Interviewer: The target is a two-component transcriptional regulator of the LuxR family.

Target sequence: MSVRVLLVDDQPLMLVGLGILIGDTDDLEVVGQAGDGREAVRLVRELRPDVVVMDIRMPGVDGIEATRQATAEPDPPRVLVLTTFDHDEYVYGALRAGASGFLLKSMALDAILEAIRVVAAGDALIAPSVTRRLIADFAGTSGPAAPEPDAGPGPDAGPAADSSPIAGITDREREVLALVGQGLSNTEIAERLVISAATAKTHVARLFAKLEARDRVHLAITAFETGLVPRRR

Starting minibinder sequence: SREDLVWGAFVHAAEGGPEGERKAEEIIERLIENPEHLFSPRALRFAQAIIDYLREQGEEEMADTLQDFYEYLKREMQ

Modelled complex:
Amino acid sequence: MSVRVLLVDDQPLMLVGLGILIGDTDDLEVVGQAGDGREAVRLVRELRPDVVVMDIRMPGVDGIEATRQATAEPDPPRVLVLTTFDHDEYVYGALRAGASGFLLKSMALDAILEAIRVVAAGDALIAPSVTRRLIADFAGTSGPAAPEPDAGPGPDAGPAADSSPIAGITDREREVLALVGQGLSNTEIAERLVISAATAKTHVARLFAKLEARDRVHLAITAFETGLVPRRR
Amino acid sequence: SREDLVWGAFVHAAEGGPEGERKAEEIIERLIENPEHLFSPRALRFAQAIIDYLREQGEEEMADTLQDFYEYLKREMQ
Repeated sequence: MSVRVLLVDDQPLMLVGLGILIGDTDDLEVVGQAGDGREAVRLVRELRPDVVVMDIRMPGVDGIEATRQATAEPDPPRVLVLTTFDHDEYVYGALRAGASGFLLKSMALDAILEAIRVVAAGDALIAPSVTRRLIADFAGTSGPAAPEPDAGPGPDAGPAADSSPIAGITDREREVLALVGQGLSNTEIAERLVISAATAKTHVARLFAKLEARDRVHLAITAFETGLVPRRR
Repeated sequence: SREDLVWGAFVHAAEGGPEGERKAEEIIERLIENPEHLFSPRALRFAQAIIDYLREQGEEEMADTLQDFYEYLKREMQ
């Protein structure tokens, strides 16, 4: 069965171009197009797409807010942000709003198609440069590097509170979650922990279930927010 | 790939503004100088979409130049 894709971009030429790109595939299908965020949310409800390809810089309801609304729906679509601009503020905002991936429009065509497939399969796609920026954003916050986190746990991971979102995971799962937050793939996690790739995949799957995370991006965000990722550097 | 160059022009044209249009024009000129980038059915469809867009924007001279060159290449590919 084809992956059902909703295209959202306020630039008509981009909608035509993405339509051409997807139309040549056997496994992806454009089921609708929207020129703004309000229309996008409406079509998510009507068409129930598998993936939304979302531009974030649109007039009116912006793509970050549209992403938040779309991913708040029951049985929500996966959202892949595709944009010409990669300011850290927009990247982080989109991922926190529920996006499963973030790519630049200037990327190679096959990479864009593969990103849609990866996100549709329930994986997340974050370029390595985006992952490094997420780490930097959490370490320095969005403002100047002020020494304000004296009250919070240090970069060496303080003890988790009993009401912590991760209180129910095992020590091994905590190690895996920390490595996910550092941007390691399942293969890299397996190498780091000296386990099989299949075992690493199983730990990640258990983390998805226990933390009710939609994808790997949201596992990484959880790792950042619970202090498992060192904030140094 | 040959399609990535045409896609680059597409993205810059859609982005618009003086810089976007200038970069799109530079890529179109490179396509005219290096026609092997148009020997893909998908690249040809992207190029046709750019031509249509240029006409809608009033850039008739560039659209005509790209169109004439594009029609020549289509005949050579058959």

Designer: Every structure and outcome here is a computed prediction, with nothing measured.

Interviewer: The first design puts leucine in place of the binder's Phe10, which rests against the target's Leu13 and Gly17. What happens?

Designer: Predicted affinity increases greatly, and this becomes the current lead. Leu10, on helix 1, keeps both contacts and adds the target's Met14, which the binder's Val11 now reaches too. A smaller, branched hydrophobic side chain probably lets the helix settle more snugly than the ring does.

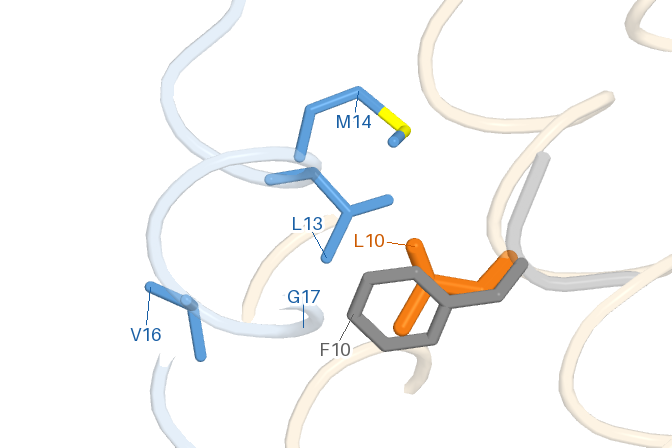
Leucine (orange) in place of the binder's Phe10 (gray), with target residues Leu13, Met14, Val16 and Gly17 in blue. The close-ups each come from a single predicted structure, whose polar contacts are dashed; some don't hold up in repeat predictions, and the text doesn't count them.

Interviewer: With Leu10 carried forward, what about tyrosine in place of Arg42, which touches the target's Leu21 and Asp24 from helix 3?

Designer: That comes out far behind in the prediction. Tyr42 keeps those neighbors, hydrogen-bonds to Asp24 and reaches the target's Leu109, but the binder's Leu10 loses contact with target Met14. Removing a positive charge beside Asp24 may cost more than the ring adds.

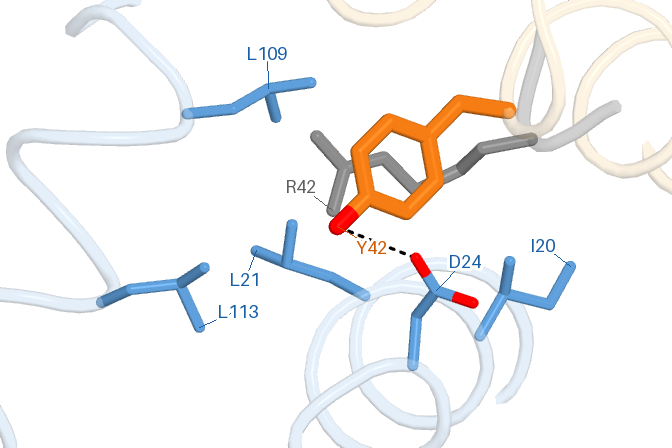
Tyrosine in place of Arg42, near target residues Leu21, Asp24 and Leu109.

Interviewer: The binder's Trp7, on helix 1, contacts the target's Met14, Gly17, Leu18, Leu109 and Ile112 and hydrogen-bonds to its Lys105 backbone. How does valine do in its place?

Designer: Predicted binding is much weaker, and the binder cannot be placed reliably. Valine is presumably too small to fill that hydrophobic pocket, and its side chain cannot donate a hydrogen bond.

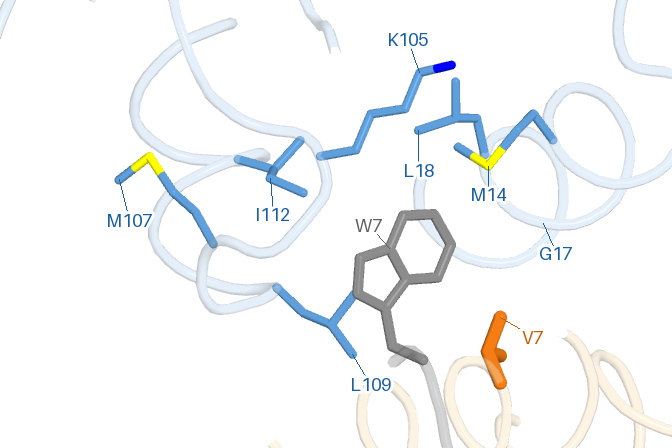
Valine in place of Trp7, laid onto the earlier pose among target residues Met14, Leu18, Lys105, Leu109 and Ile112.

Interviewer: And aspartate in place of Phe46, the helix 3 residue lying against the target's Gly17, Ile20 and Leu109?

Designer: Predicted affinity decreases sharply, leaving no trustworthy bound arrangement. The likely problem is burying a charge against a nonpolar surface that cannot replace the water around it.

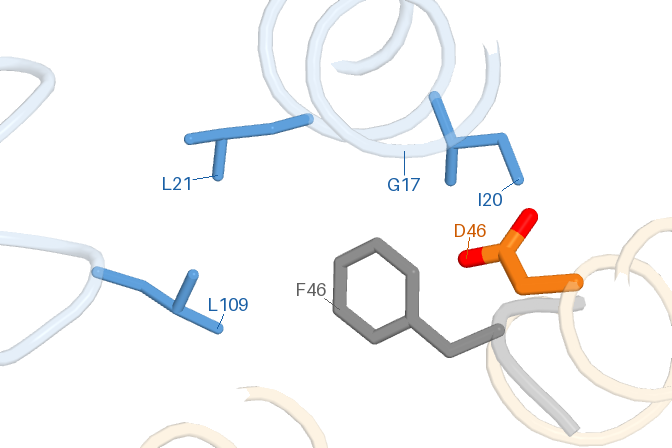
Aspartate in place of Phe46, laid onto the earlier pose beside target residues Gly17, Ile20, Leu21 and Leu109.

Interviewer: Next come arginine in place of Val11 and glutamate in place of Gln48. Val11 touches the target's Met14 and Lys105, while Gln48, on helix 3, has no consistent target contact.

Designer: The pair comes out behind in the prediction. Arg11 keeps both contacts and adds the target's Ser106, while Glu48 stays off the interface. A long side chain may fit poorly at position 11, but either substitution could be responsible.

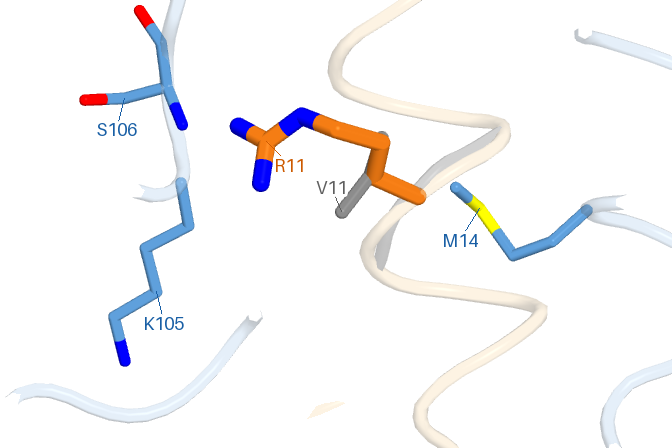
Arginine in place of Val11, with target residues Met14, Lys105 and Ser106.

Interviewer: What about methionine in place of Asp4, with lysine in place of Phe46? Asp4, on helix 1, touches the target's Ala108 and hydrogen-bonds to its Leu109 backbone, and Phe46 covers the patch around target Ile20.

Designer: Predicted binding is far weaker, with no dependable placement of the binder. Lysine brings a charge to a nonpolar patch, and methionine cannot match aspartate's hydrogen bonding. Both are plausible causes, and this design doesn't separate them.

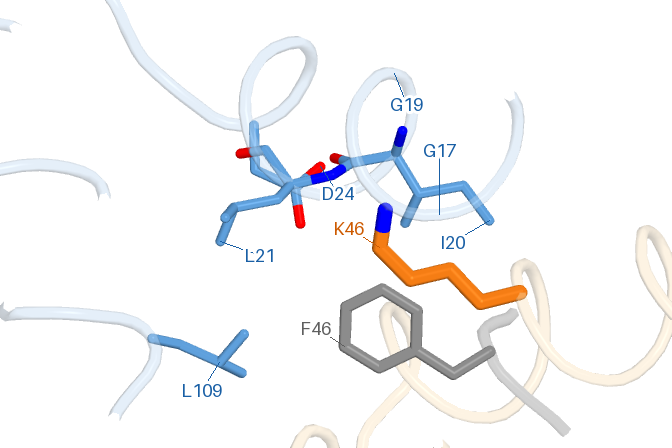
Lysine in place of Phe46, laid onto the earlier pose near target residues Gly17, Ile20, Leu21 and Leu109.

Interviewer: The binder's Tyr53, further along helix 3, leans on the target's Leu13. What does valine do in its place?

Designer: Predicted affinity decreases. Val53 still touches Leu13, so the contacts alone don't explain it, though the broad ring may cover that leucine better.

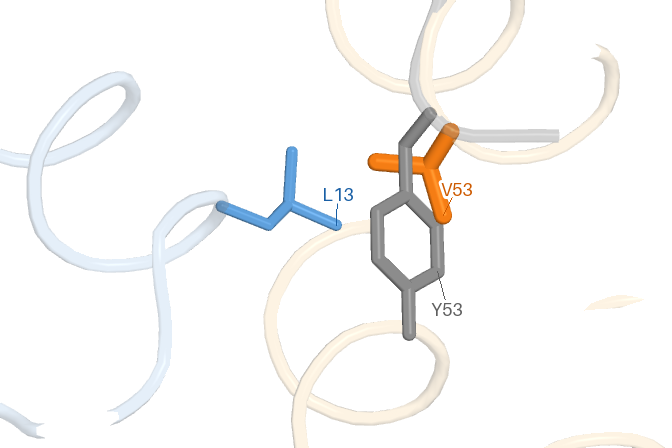
Valine in place of Tyr53, beside the target's Leu13.

Interviewer: And alanine in place of Glu3, which only grazes the target's Leu109 from helix 1?

Designer: In the prediction, it falls behind the current lead. Ala3 grazes Leu109 too, so the interface offers no clear reason. Glutamate near the start of a helix often stabilizes it, which might matter here.

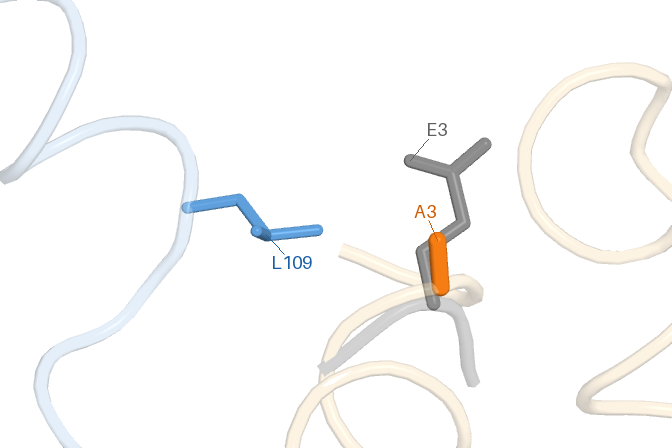
Alanine in place of Glu3, near the target's Leu109.

Interviewer: The binder's Arg45, on helix 3, lies against the target's Ile20 and forms a salt bridge with its Asp24. What if tyrosine takes its place?

Designer: There is a large decrease in predicted affinity, and the binder's position becomes uncertain. Arginine offers both a hydrocarbon stem for Ile20 and a positive tip for Asp24. Tyrosine cannot supply the charge, which is probably the important loss.

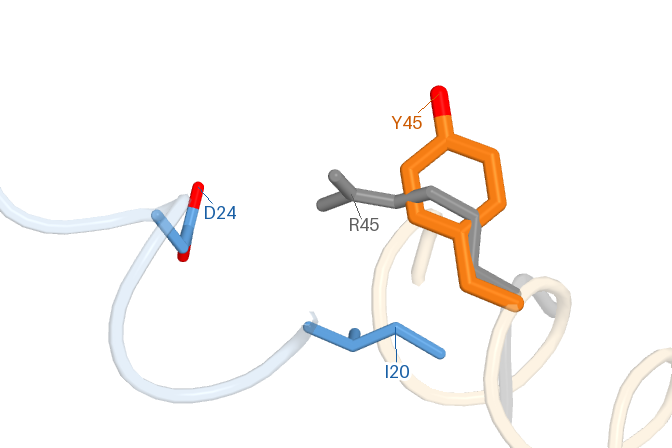
Tyrosine in place of Arg45, with target residues Ile20 and Asp24.

Interviewer: How about methionine in place of Val11, on its own, where valine meets the target's Met14 and Lys105?

Designer: Predicted binding is much weaker. Met11 keeps Lys105 and reaches the target's Ser106, but loses Met14. Both longer side chains tried here extend toward Ser106 without apparent benefit, suggesting that a compact residue fits better.

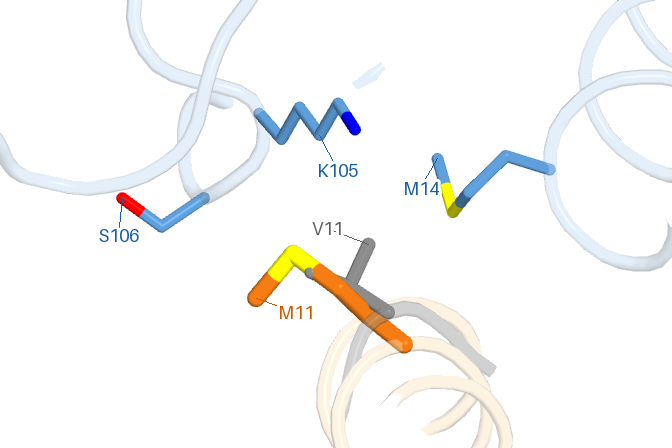
Methionine in place of Val11, with target residues Met14, Lys105 and Ser106.

Interviewer: The binder's Ala13, on helix 1, just brushes the target's Leu13. What happens with valine in its place?

Designer: It comes out ahead in the prediction and becomes the current lead, carrying Leu10 and Val13. The valine sits properly against the target's Leu13, so its extra methyl groups likely bury more hydrophobic surface.

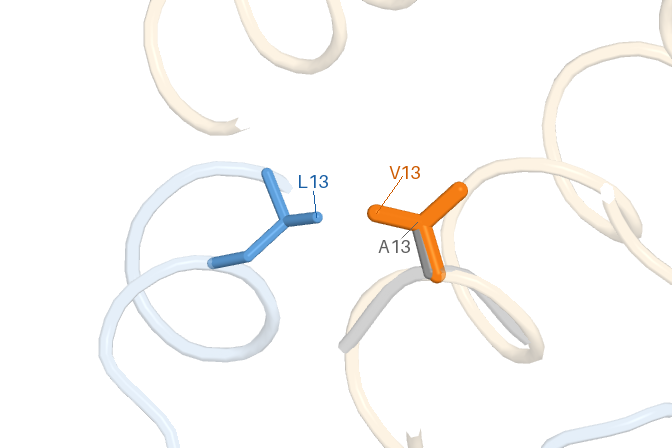
Valine in place of the binder's Ala13, beside the target's Leu13.

Interviewer: What about glutamate in place of Asp4, which touches the target's Ala108 and bonds to its Leu109 backbone?

Designer: Predicted affinity decreases. Glu4 keeps the Ala108 contact but loses the hydrogen bond. The charge is the same, so the extra carbon probably carries the carboxylate out of position.

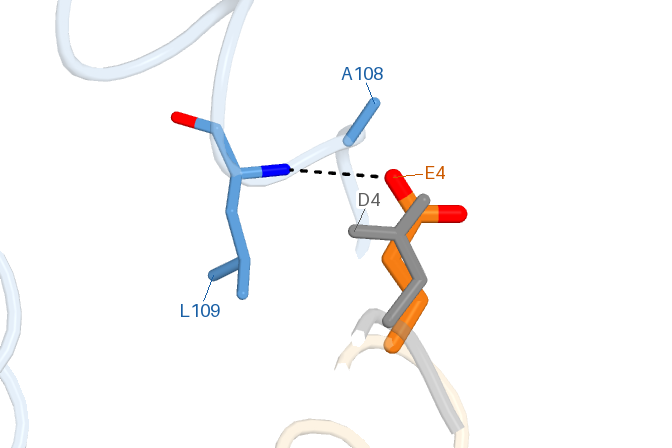
Glutamate in place of Asp4, with target residues Ala108 and Leu109.

Interviewer: And proline in place of Asp4, starting from those same contacts?

Designer: Predicted binding is weaker than for the current lead. Pro4 makes no lasting contact with the target. As with glutamate, the hydrogen bond is gone, which suggests that bond is aspartate's main contribution.

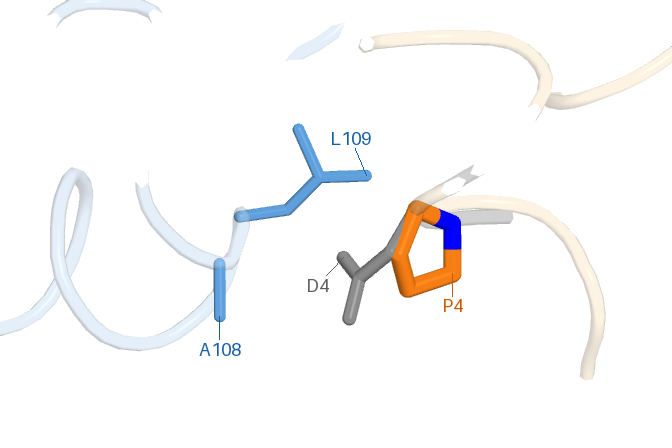
Proline in place of Asp4, with target residues Ala108 and Leu109.

Interviewer: Another design has asparagine in place of Glu15 and tyrosine in place of Arg42. In the current lead, Glu15 on helix 1 touches the target's Thr84, and Arg42 meets the target's Ile20, Leu21 and Asp24.

Designer: The prediction puts it far behind. Asn15 only skims the target's Gln11 and Thr84, while Tyr42 keeps arginine's neighbors and hydrogen-bonds to the Leu21 backbone. Tyr42 is costly alone in the earlier design and may explain this too, so the effect of Asn15 is unknown.

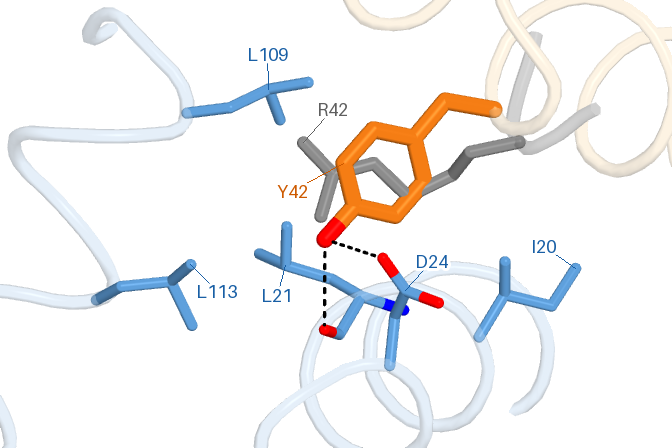
Tyrosine in place of Arg42, near target residues Ile20, Leu21 and Asp24.

Interviewer: On binder helix 4, neither Phe69 nor Leu73 has a steady hold on the target. What about leucine in place of Phe69 and alanine in place of Leu73?

Designer: Predicted affinity increases, and both substitutions join the current lead. Neither new residue engages the target, so their contacts don't explain the gain. Smaller side chains might adjust how the binder's own helices pack, but neither can be credited alone.

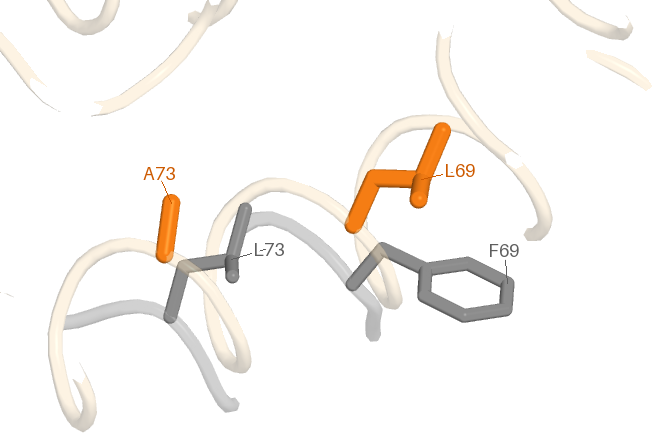
Leucine in place of Phe69 and alanine in place of Leu73, with no target residue close enough to draw.

Interviewer: The binder's Phe46 now touches the target's Gly17, Ile20, Leu21 and Leu109. How does leucine do in its place?

Designer: Predicted binding is about the same, so the current lead keeps Phe46. Leu46 loses Leu109 but holds the rest. The binder's Trp7 and Arg42 gain contact with target Leu21, and Arg42 forms a salt bridge with target Asp110, while the binder's Glu15 loses a hydrogen bond to target Thr84. These shifts may cancel. Given the charged variants, this position seems to need hydrophobic bulk more than an aromatic ring.

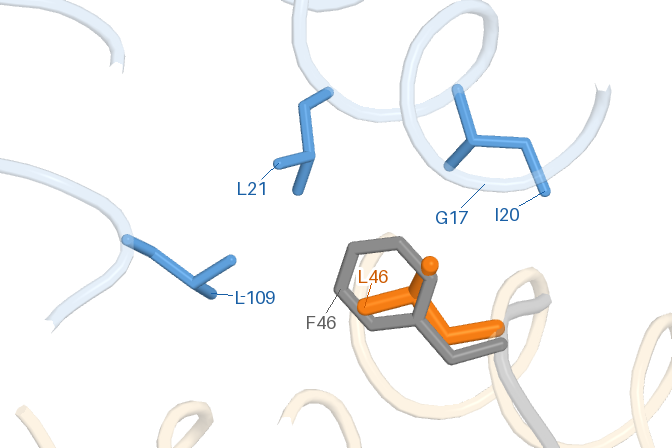
Leucine in place of Phe46, with target residues Gly17, Ile20, Leu21 and Leu109.

Interviewer: And asparagine in place of Gly8 with leucine in place of Ala9, two helix 1 positions without regular target contact?

Designer: Predicted affinity is essentially unchanged, and neither is kept. Asn8 brushes the target's Ser106 and Leu9 stays off the interface, so there is probably little to gain.

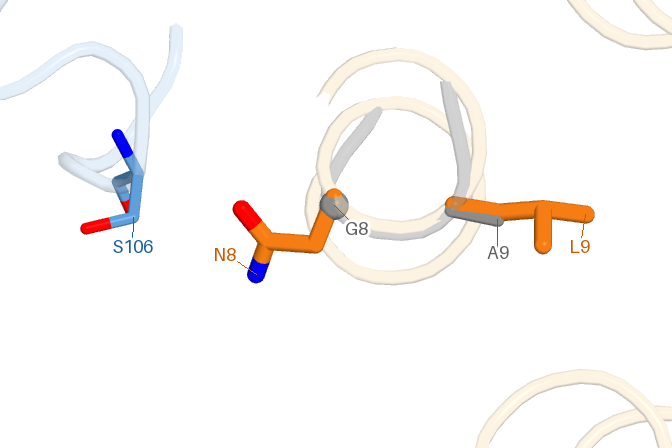
Asparagine in place of Gly8 and leucine in place of Ala9, with the target's Ser106.

Interviewer: Which design is best overall?

Designer: The one carrying Leu10, Val13, Leu69 and Ala73. It comes out far ahead of the start in the prediction, with a confidently modelled interface.

Its sequence: SREDLVWGALVHVAEGGPEGERKAEEIIERLIENPEHLFSPRALRFAQAIIDYLREQGEEEMADTLQDLYEYAKREMQ

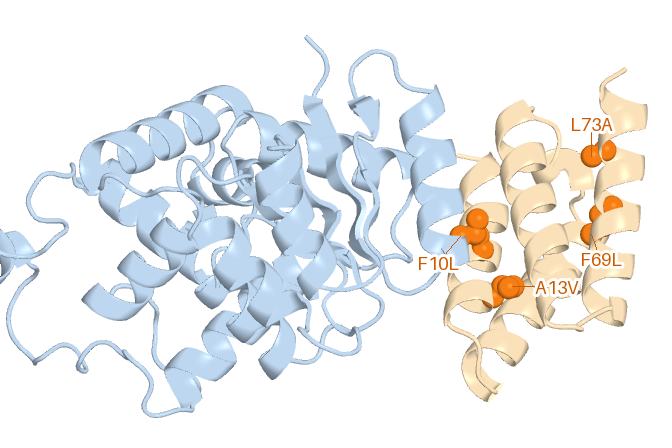
The whole final complex, with the target pale blue, the binder pale orange and the side chains that differ from the start as orange spheres.

Interviewer: So what does this target want from a binder?

Designer: The predictions favor a hydrophobic face on binder helices 1 and 3. Trp7 fills the pocket, Leu10 and a compact Val11 meet the target's Met14, and Val13 and Tyr53 cover the target's Leu13. Position 46 takes phenylalanine or leucine. Around that face, they favor Asp4 for the target's Leu109 backbone and arginines at 42 and 45 beside its Asp24. Away from the interface, they favor Leu69 and Ala73 as a pair.

They argue against shrinking the binder's Trp7 or Tyr53 to valine, lengthening Val11, putting a charge at 46, trading either arginine for tyrosine, trimming Glu3 to alanine, or giving up Asp4's hydrogen bond.